Biochemist: The target is bifunctional 4-hydroxy-2-oxoglutarate aldolase/2-dehydro-3-deoxy-phosphogluconate aldolase, from the Terrabacteria group.

Target sequence: MARFDRMTVYSTMMSDGMLPLFNSPDVALVKGVIAALARGGSHVMEYTNRGDFAFNVFSELIQHTTKTQPDIILGVGSVEDAPTASAYIAQGANFILAPNFNPEVARLCNRRKIAYVPGCGSVSEISNAEELGAEIVKLFPADALGGPDFVKAILGPRPWTRILPTGGVSPDEANLRAWFGAGAACVGMGSKLVRADWLKDGNFVAIEGLVRDSLALIKTIRSEKAK

Starting nanobody, numbered sequentially along the chain: QVQLQESGGGLVQAGGSLRLSCAASGNIFNIRSSGWYRQAPGKEREFVAGIFKDGGTIYADSVKGRFTISRDNAKNTVYLQMNSLKPEDTAVYYCAVSVNESDTLSNYRTYWGQGTQVTVSS

The two are predicted to dock like this:
């Protein structure tokens, strides 16, 4: 059973402005990453359903974070079909992301009151996802689809749409200013945030530091835009 | 190029104190985070303490209340004050410093010191 309702999940994604994403078969490593994200000020994280035994890792993480980082909203990504989504929801996933939009997953999430953030690459996919209750849509792969210009073009005729670009987002100031300047509601960030060299060295201090600095930068950028 | 100069290790009696220093020099725009790690013989390297650009600090449970991390931004130096030392604190202590060499957040580079030995006799 999810610990956070979908209204809280969507609001927290927009409030943070950043959705970190990461996966590994090494449970201890993922626990360390989650702790670093939480100490850095993140309130949401996507665990990517990738590789064998990802479900077992997620089950352990949900139980662990309920006890040790109770304020972090843990959800699952790369969930493309309803049976898989149902299994993760039963394990306590607070939200479902995917690279694609699947109407059966959307209906399941609506029935269970679970936040669904489907991947979309076109206006038609976005429109269909919104019809089925998605309050935020993932734009993926965002850089390959045209980057911030694509976001701006979508929001021109559709100012109610909330977009979470993933793919081509980095903690670089020029990059983040381009995405939020185009109107992104929040951004998805993986390997540019949780860097492979830091994982290899167990350098969770560096991971926490970059998360802290990235969230502060996003806060600054959005406050300037609101004026 | 950034270079780290560690100092302050040595032999000390249980209950004693040591202060480790790690001075960073070279092409540094900003120090974003600094930390101390340690590795005892036959063990994996473990986290000890960290300090961030905003002054926030974190500590391993095993050292809370005994160790204090601090820094001097003017000297690009991070310190570890180690009080009430125990034999189990015996290890090689490593400084890790993450810096920007330019004004972008994605341009973090992490440098590691060569290590300084701390030995606590019973």
């Amino acid at each position: 059973m999810a610990r956070f309702d979908r209204m809280t999940v969507y609001s927290t994604m927009m409030s943070d402005g950043m959705l970190p994403l990461f996966n590994s078969p090494d449970v201890a490593l993922v626990k360390g990453v989650i702790a670093a994200l939480a100490r850095g000020g993140s309130h949401v994280m996507e665990y990517t359903n990738r590789g064998d035994f990802a479900f077992n890792v997620f089950s352990e993480l949900i139980q662990h974070t309920t006890k040790t980082q109770p304020d972090i909203i843990l959800g699952v990504g790369s969930v493309e079909d309803a049976p898989t989504a149902s299994a993760y929801i039963a394990q306590g996933a607070n939200f479902i992301l995917a690279p694609n939009f699947n109407p059966e997953v959307a209906r399941l999430c609506n029935r269970r009151k679970i936040a669904y953030v489907p991947g979309c690459g076109s206006v038609s996919e976005i429109s269909n996802a919104e019809e089925l209750g998605a309050e935020i849509v993932k734009l993926f792969p965002a850089d390959a689809l045209g980057g911030p210009d694509f976001v701006k073009a979508i929001l021109g005729p559709r100012p109610w749409t909330r977009i979470l670009p993933t793919g081509g987002v980095s903690p670089d100031e020029a990059n983040l200013r381009a995405w939020f300047g185009a109107g992104a509601a929040c951004v998805g960030m993986g390997s540019k945030l949780v860097r492979a060299d830091w994982l290899k060295d167990g350098n969770f201090v560096a991971i926490e530091g970059l998360v802290r600095d990235s969230l502060a930068l996003i806060k600054t950028i959005r406050s300037e835009k609101a004026k | 190029q950034v270079q780290l100069q560690e100092s302050g290790g040595g032999l000390v009696q249980a209950g004693g104190s040591l202060r480790l220093s790690c001075a960073a020099s070279g092409n540094i725009f900003n120090i974003r985070s600094s930390g101390w790690y340690r590795q005892a013989p036959g063990k994996e390297r473990e986290f000890v303490a960290g300090i961030f650009k905003d002054g926030g600090t974190i500590y391993a449970d095993s050292v809370k209340g005994r160790f204090t991390i601090s820094r001097d931004n003017a000297k690009n130096t991070v310190y570890l004050q180690m009080n009430s030392l125990k034999p189990e604190d015996t290890a090689v202590y490593y400084c890790a410093v993450s810096v920007n060499e330019s004004d972008t957040l994605s341009n973090y580079r992490t440098y590691w010191g060569q290590g300084t030995q701390v030995t606590v006799s019973s």

Structural biologist: All structures and binding effects here are computed predictions, not laboratory measurements.

Biochemist: In the binder's CDR3, S106 grazes target P171, D172 and R195, and T110 hydrogen-bonds to target W198. Would S106T with T110V make a stronger or weaker binder?

Structural biologist: Weaker, by prediction, with no reliable pose. Valine cannot keep threonine's side-chain hydrogen bond, but either edit could be responsible.

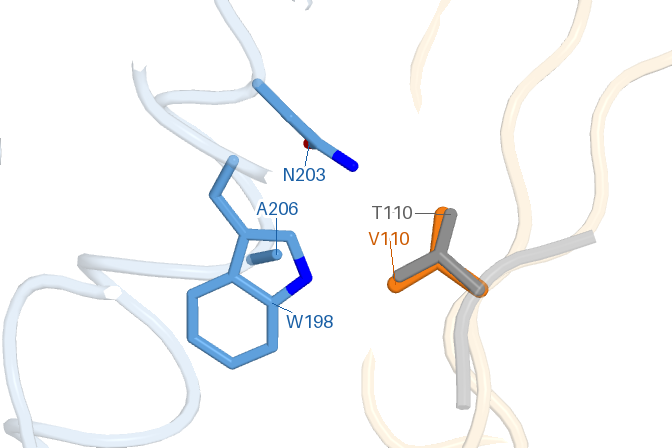
T110V near target W198, N203 and A206, with the old side chain gray, the new one orange and target residues blue. These views use one predicted model apiece and draw its polar contacts as dashes; the text counts only contacts that most of the models share.

Biochemist: Binder T104 rests against target D172. Suppose T104R were introduced. What would happen?

Structural biologist: Little predicted change, so the starting design stays. Arginine adds a salt bridge to D172, perhaps offset by the cost of immobilizing a long side chain.

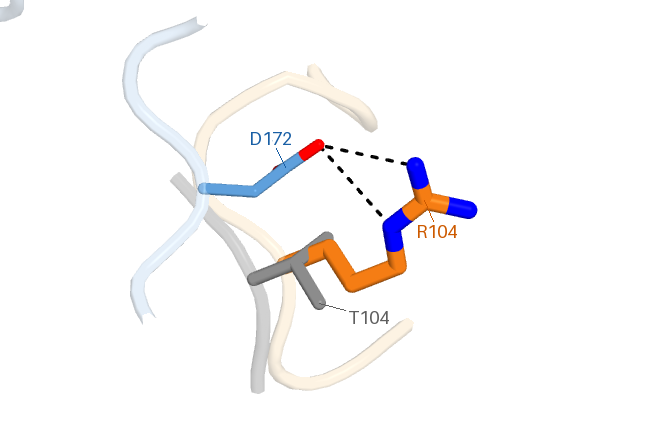
T104R beside target D172.

Biochemist: CDR1's S33 brushes target V205 and A206, while CDR2's F52 covers target V205, E208, G209 and R212. True or false: S33F with F52R would outperform the starting design.

Structural biologist: False, it is predicted to underperform, and its placement is uncertain. Added bulk at 33 or the missing ring at 52 could be to blame.

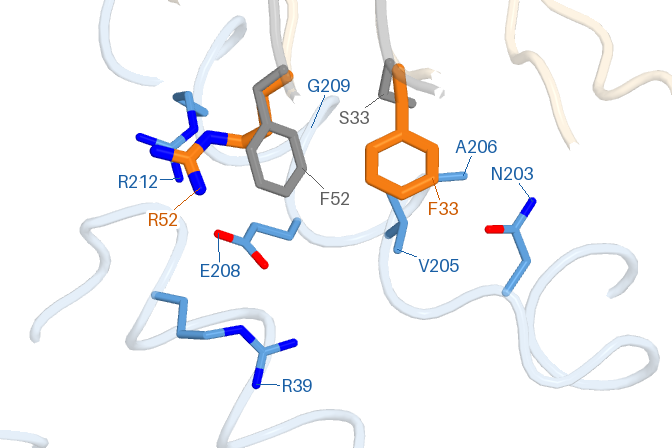
S33F and F52R laid onto the earlier pose, near target V205, A206, E208, G209 and R212.

Biochemist: S33A, beside target V205 and A206, plus T104R, against target D172: good idea or bad?

Structural biologist: Good, predicted affinity rises, and both edits are kept. A33 grazes only V205, and R104 forms its salt bridge with D172. Since T104R alone tied, alanine seems to matter, alone or in combination, perhaps by suiting the nonpolar V205.

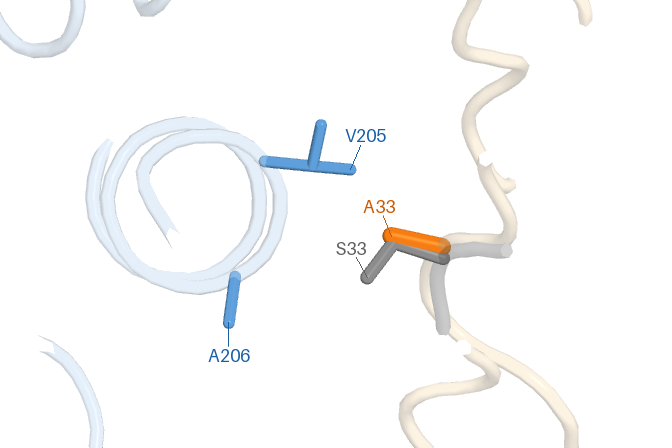
S33A beside target V205 and A206.

Biochemist: CDR2's D54 forms a salt bridge with target R212. Would D54G bind more strongly or more weakly?

Structural biologist: Far more weakly in the prediction, which finds no dependable pose. Glycine removes the charge pair and may also loosen the loop.

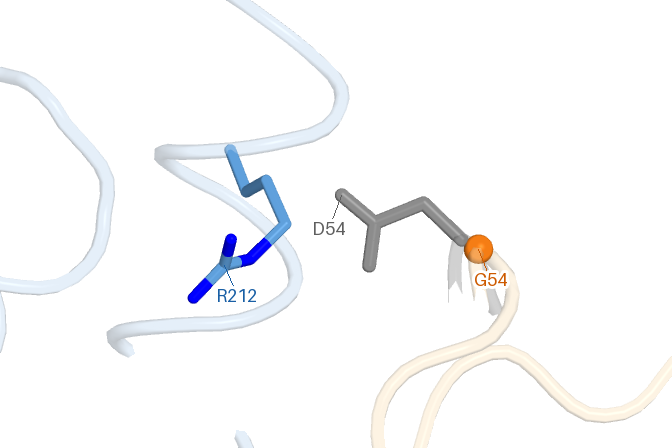
D54G laid onto the earlier pose, with target R212.

Biochemist: CDR2's I58 leans on target R39. Suppose the binder carried I58Y. What then?

Structural biologist: Predicted binding weakens sharply, and no convincing complex emerges. The tyrosine ring may be too large for this spot.

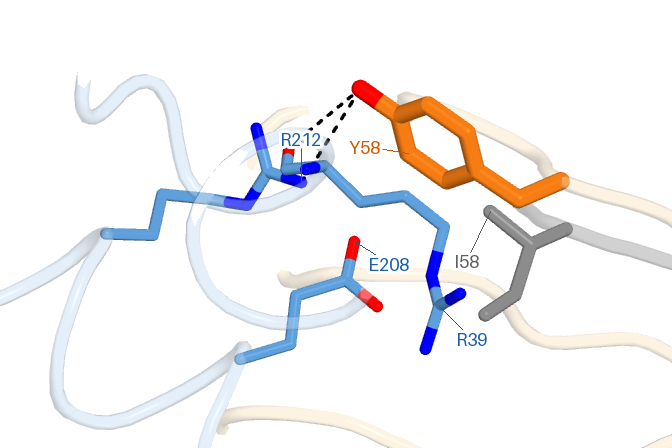
I58Y among target R39, E208 and R212.

Biochemist: CDR3's Y108 lies against target W198 and L210, its backbone hydrogen-bonded to target R195. True or false: Y108R would beat the best design so far.

Structural biologist: True, by a wide predicted margin, so it carries forward. Arginine keeps those contacts and adds a salt bridge to target D213. Its hydrocarbon stem probably replaces the ring's packing while its positive tip meets the acid. Binder Y37 and I58 also gain packing against target N203 and E208, respectively.

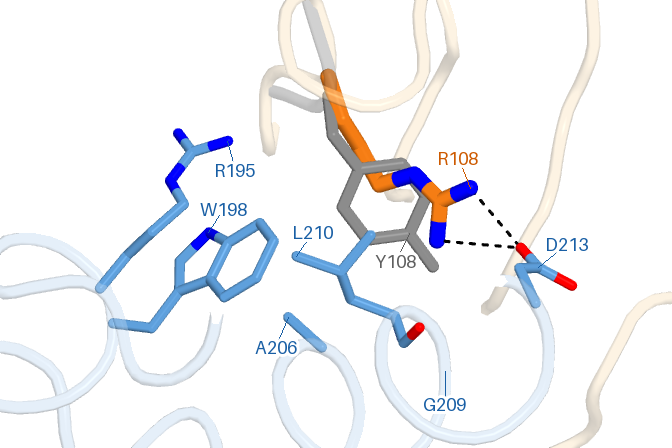
Y108R among target R195, W198, L210 and D213.

Biochemist: CDR3's S98 only just reaches target N203 and A206. Is S98V a good or bad idea?

Structural biologist: Bad; modelled binding drops. Valine does settle against A206, so the contacts leave the loss unexplained.

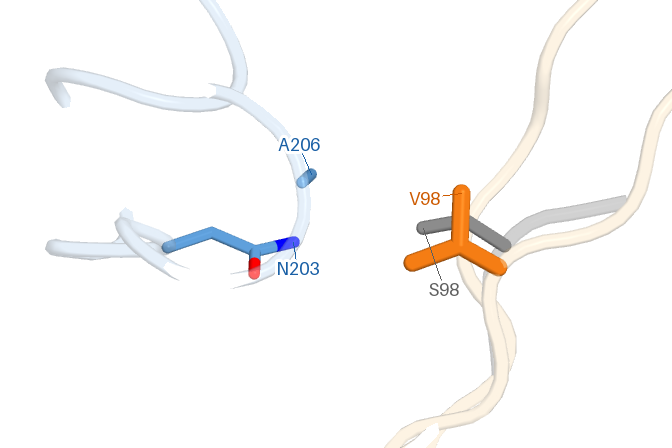
S98V near target N203 and A206.

Biochemist: Binder S106 now hydrogen-bonds to target D172 through both backbone and side chain. Stronger or weaker with S106Y?

Structural biologist: Much weaker, as modelled, with no trustworthy placement. Tyrosine probably cannot fit its hydroxyl where the small serine does.

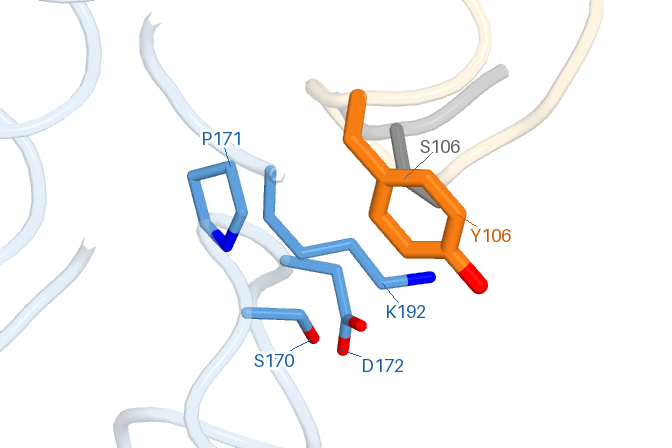
S106Y near target S170, P171, D172 and K192.

Biochemist: CDR3's N107 has no consistent target contact. What would N107D do?

Structural biologist: Very little to predicted binding, and it is not kept. Aspartate finds no steady partner either, and binder Y37 loses its packing against target N203.

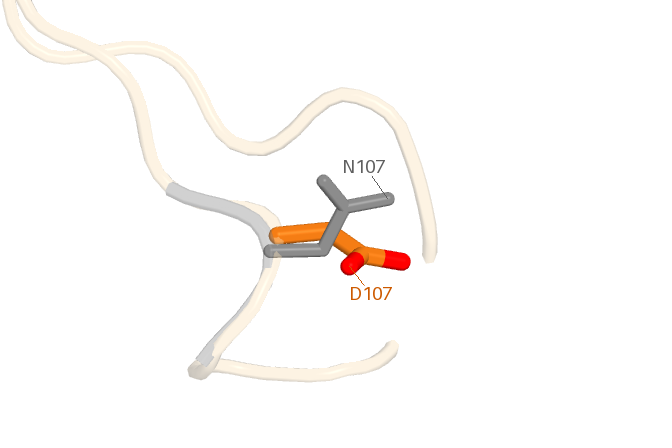
N107D, with no target residue close enough to draw.

Biochemist: CDR2's G56 skims target R212. CDR3's L105 nestles against target P171, L210 and D213, with a backbone hydrogen bond to D172. True or false: G56T with L105F would outperform the best design so far.

Structural biologist: False, it is expected to fall far short. T56 presses against R212 and F105 retains leucine's contacts, so no lost contact explains it. Either larger residue might strain its loop.

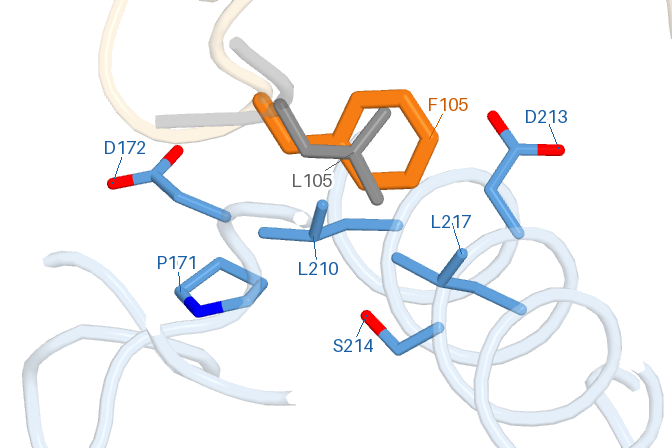
L105F near target P171, D172, L210 and D213.

Biochemist: Binder R108 pairs with target D213, rests on W198 and L210, and bonds to R195 through its backbone. R108E: good idea or bad?

Structural biologist: Bad; predicted binding plunges. Glutamate keeps the R195 and W198 contacts but loses L210 and the salt bridge, and D213 probably repels it. Binder R104 and L105 also lose some packing, although binder R32 gains some.

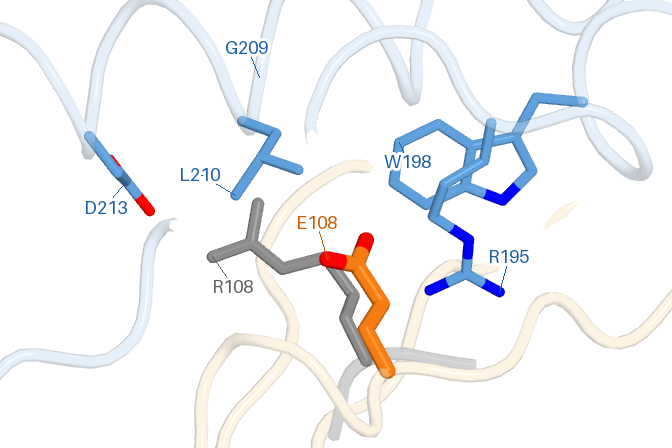
R108E among target R195, W198, L210 and D213.

Biochemist: CDR3's N100 makes no lasting contact with the target. Would you call N100Q stronger or weaker?

Structural biologist: Stronger, by prediction, and it is kept. Q100 has no steady contact either. Binder S106 gains packing against target P171 and a backbone hydrogen bond to R195, while binder L105 loses packing against target P171 and L210, and binder Y37 against target N203. The loop may resettle, but the cause is unclear.

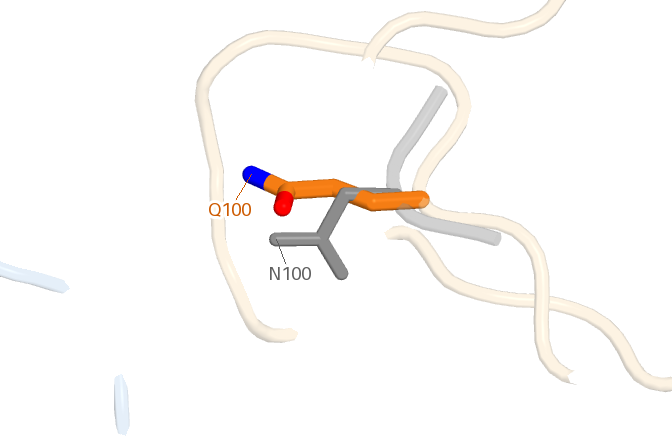
N100Q, with no target residue near enough to show.

Biochemist: Binder I58 now touches target R39 and E208. Suppose I58S were introduced. What would happen?

Structural biologist: Predicted binding improves, so serine stays. It hydrogen-bonds to E208, suggesting that a small polar group suits these charged surroundings better than isoleucine or bulky tyrosine. Binder Y37 gains a hydrogen bond to target F204's backbone, and binder F47 and R108 gain packing against target R39 and D213, respectively. Binder T110 loses its bond to target W198.

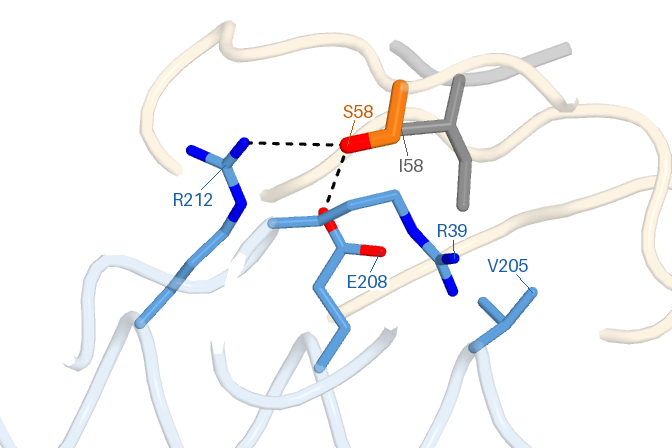
I58S near target R39, V205, E208 and R212.

Biochemist: Binder F52 spans target V205, E208, G209 and R212. True or false: F52A would beat the best design so far.

Structural biologist: False, its computed binding is far weaker. Alanine keeps only R212, and new contacts from binder S58, S98 and L105 do not compensate. The ring likely fills the space over target G209, which lacks a side chain.

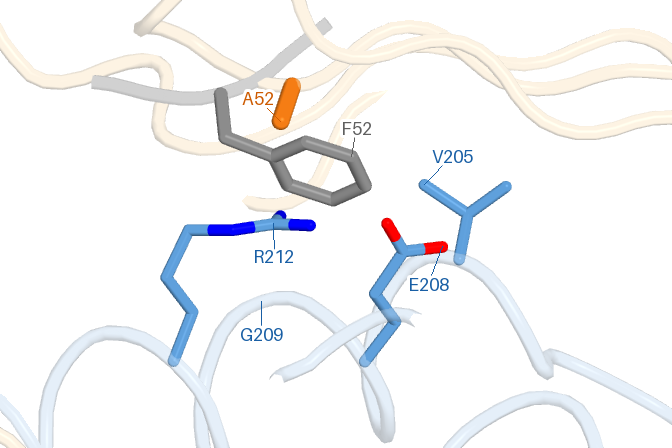
F52A facing target V205, E208, G209 and R212.

Biochemist: And F52G, replacing that same ring on the target helix: good idea or bad?

Structural biologist: Bad; predicted binding drops steeply. Glycine scarcely reaches target E208 and R212, and the same gains elsewhere again fall short, supporting the need for the ring's bulk.

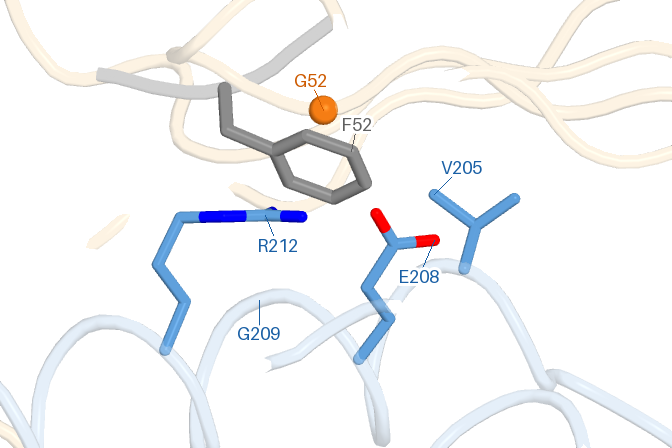
F52G facing target V205, E208, G209 and R212.

Biochemist: Which design is best overall?

Structural biologist: The one carrying S33A, I58S, N100Q, T104R and Y108R. It is predicted to bind far better than the start, with a confidently modelled interface.

Final sequence: QVQLQESGGGLVQAGGSLRLSCAASGNIFNIRASGWYRQAPGKEREFVAGIFKDGGTSYADSVKGRFTISRDNAKNTVYLQMNSLKPEDTAVYYCAVSVQESDRLSNRRTYWGQGTQVTVSS

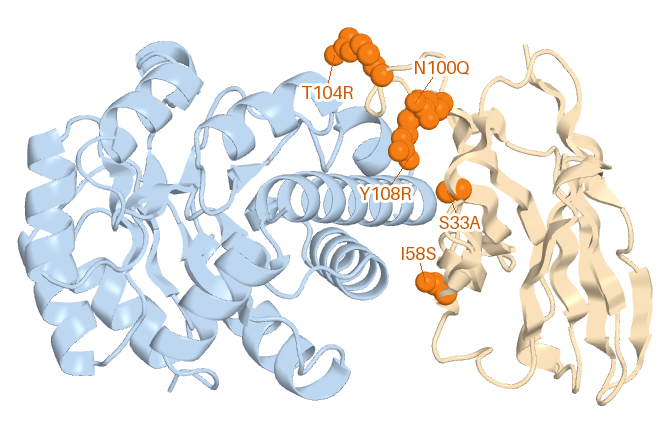
The final complex, with the target pale blue, the binder pale orange and side chains that differ from the start as orange spheres.

Biochemist: So what does this target want from a binder?

Structural biologist: The predictions favor matching the charges and shape of the target helix that carries V205 through D213. That means an aromatic ring at binder 52, an acid at 54 for target R212, a small hydrogen-bonding residue at 58 for target E208, and arginine at 108, joining binder R32 at target D213.

Around target D172, they favor a small serine at binder 106, while the salt bridge from binder R104 brings no clear gain alone. Framework residues Y37, R45, F47 and W112 add contacts along target D201 to V205, though no candidate tests them. Alanine at binder 33 and glutamine at 100 appear helpful despite little or no direct contact.

They disfavor shrinking binder 52, stripping the side chain from 54, placing a large ring at 58 or 106, putting valine at 98, or making 108 negative.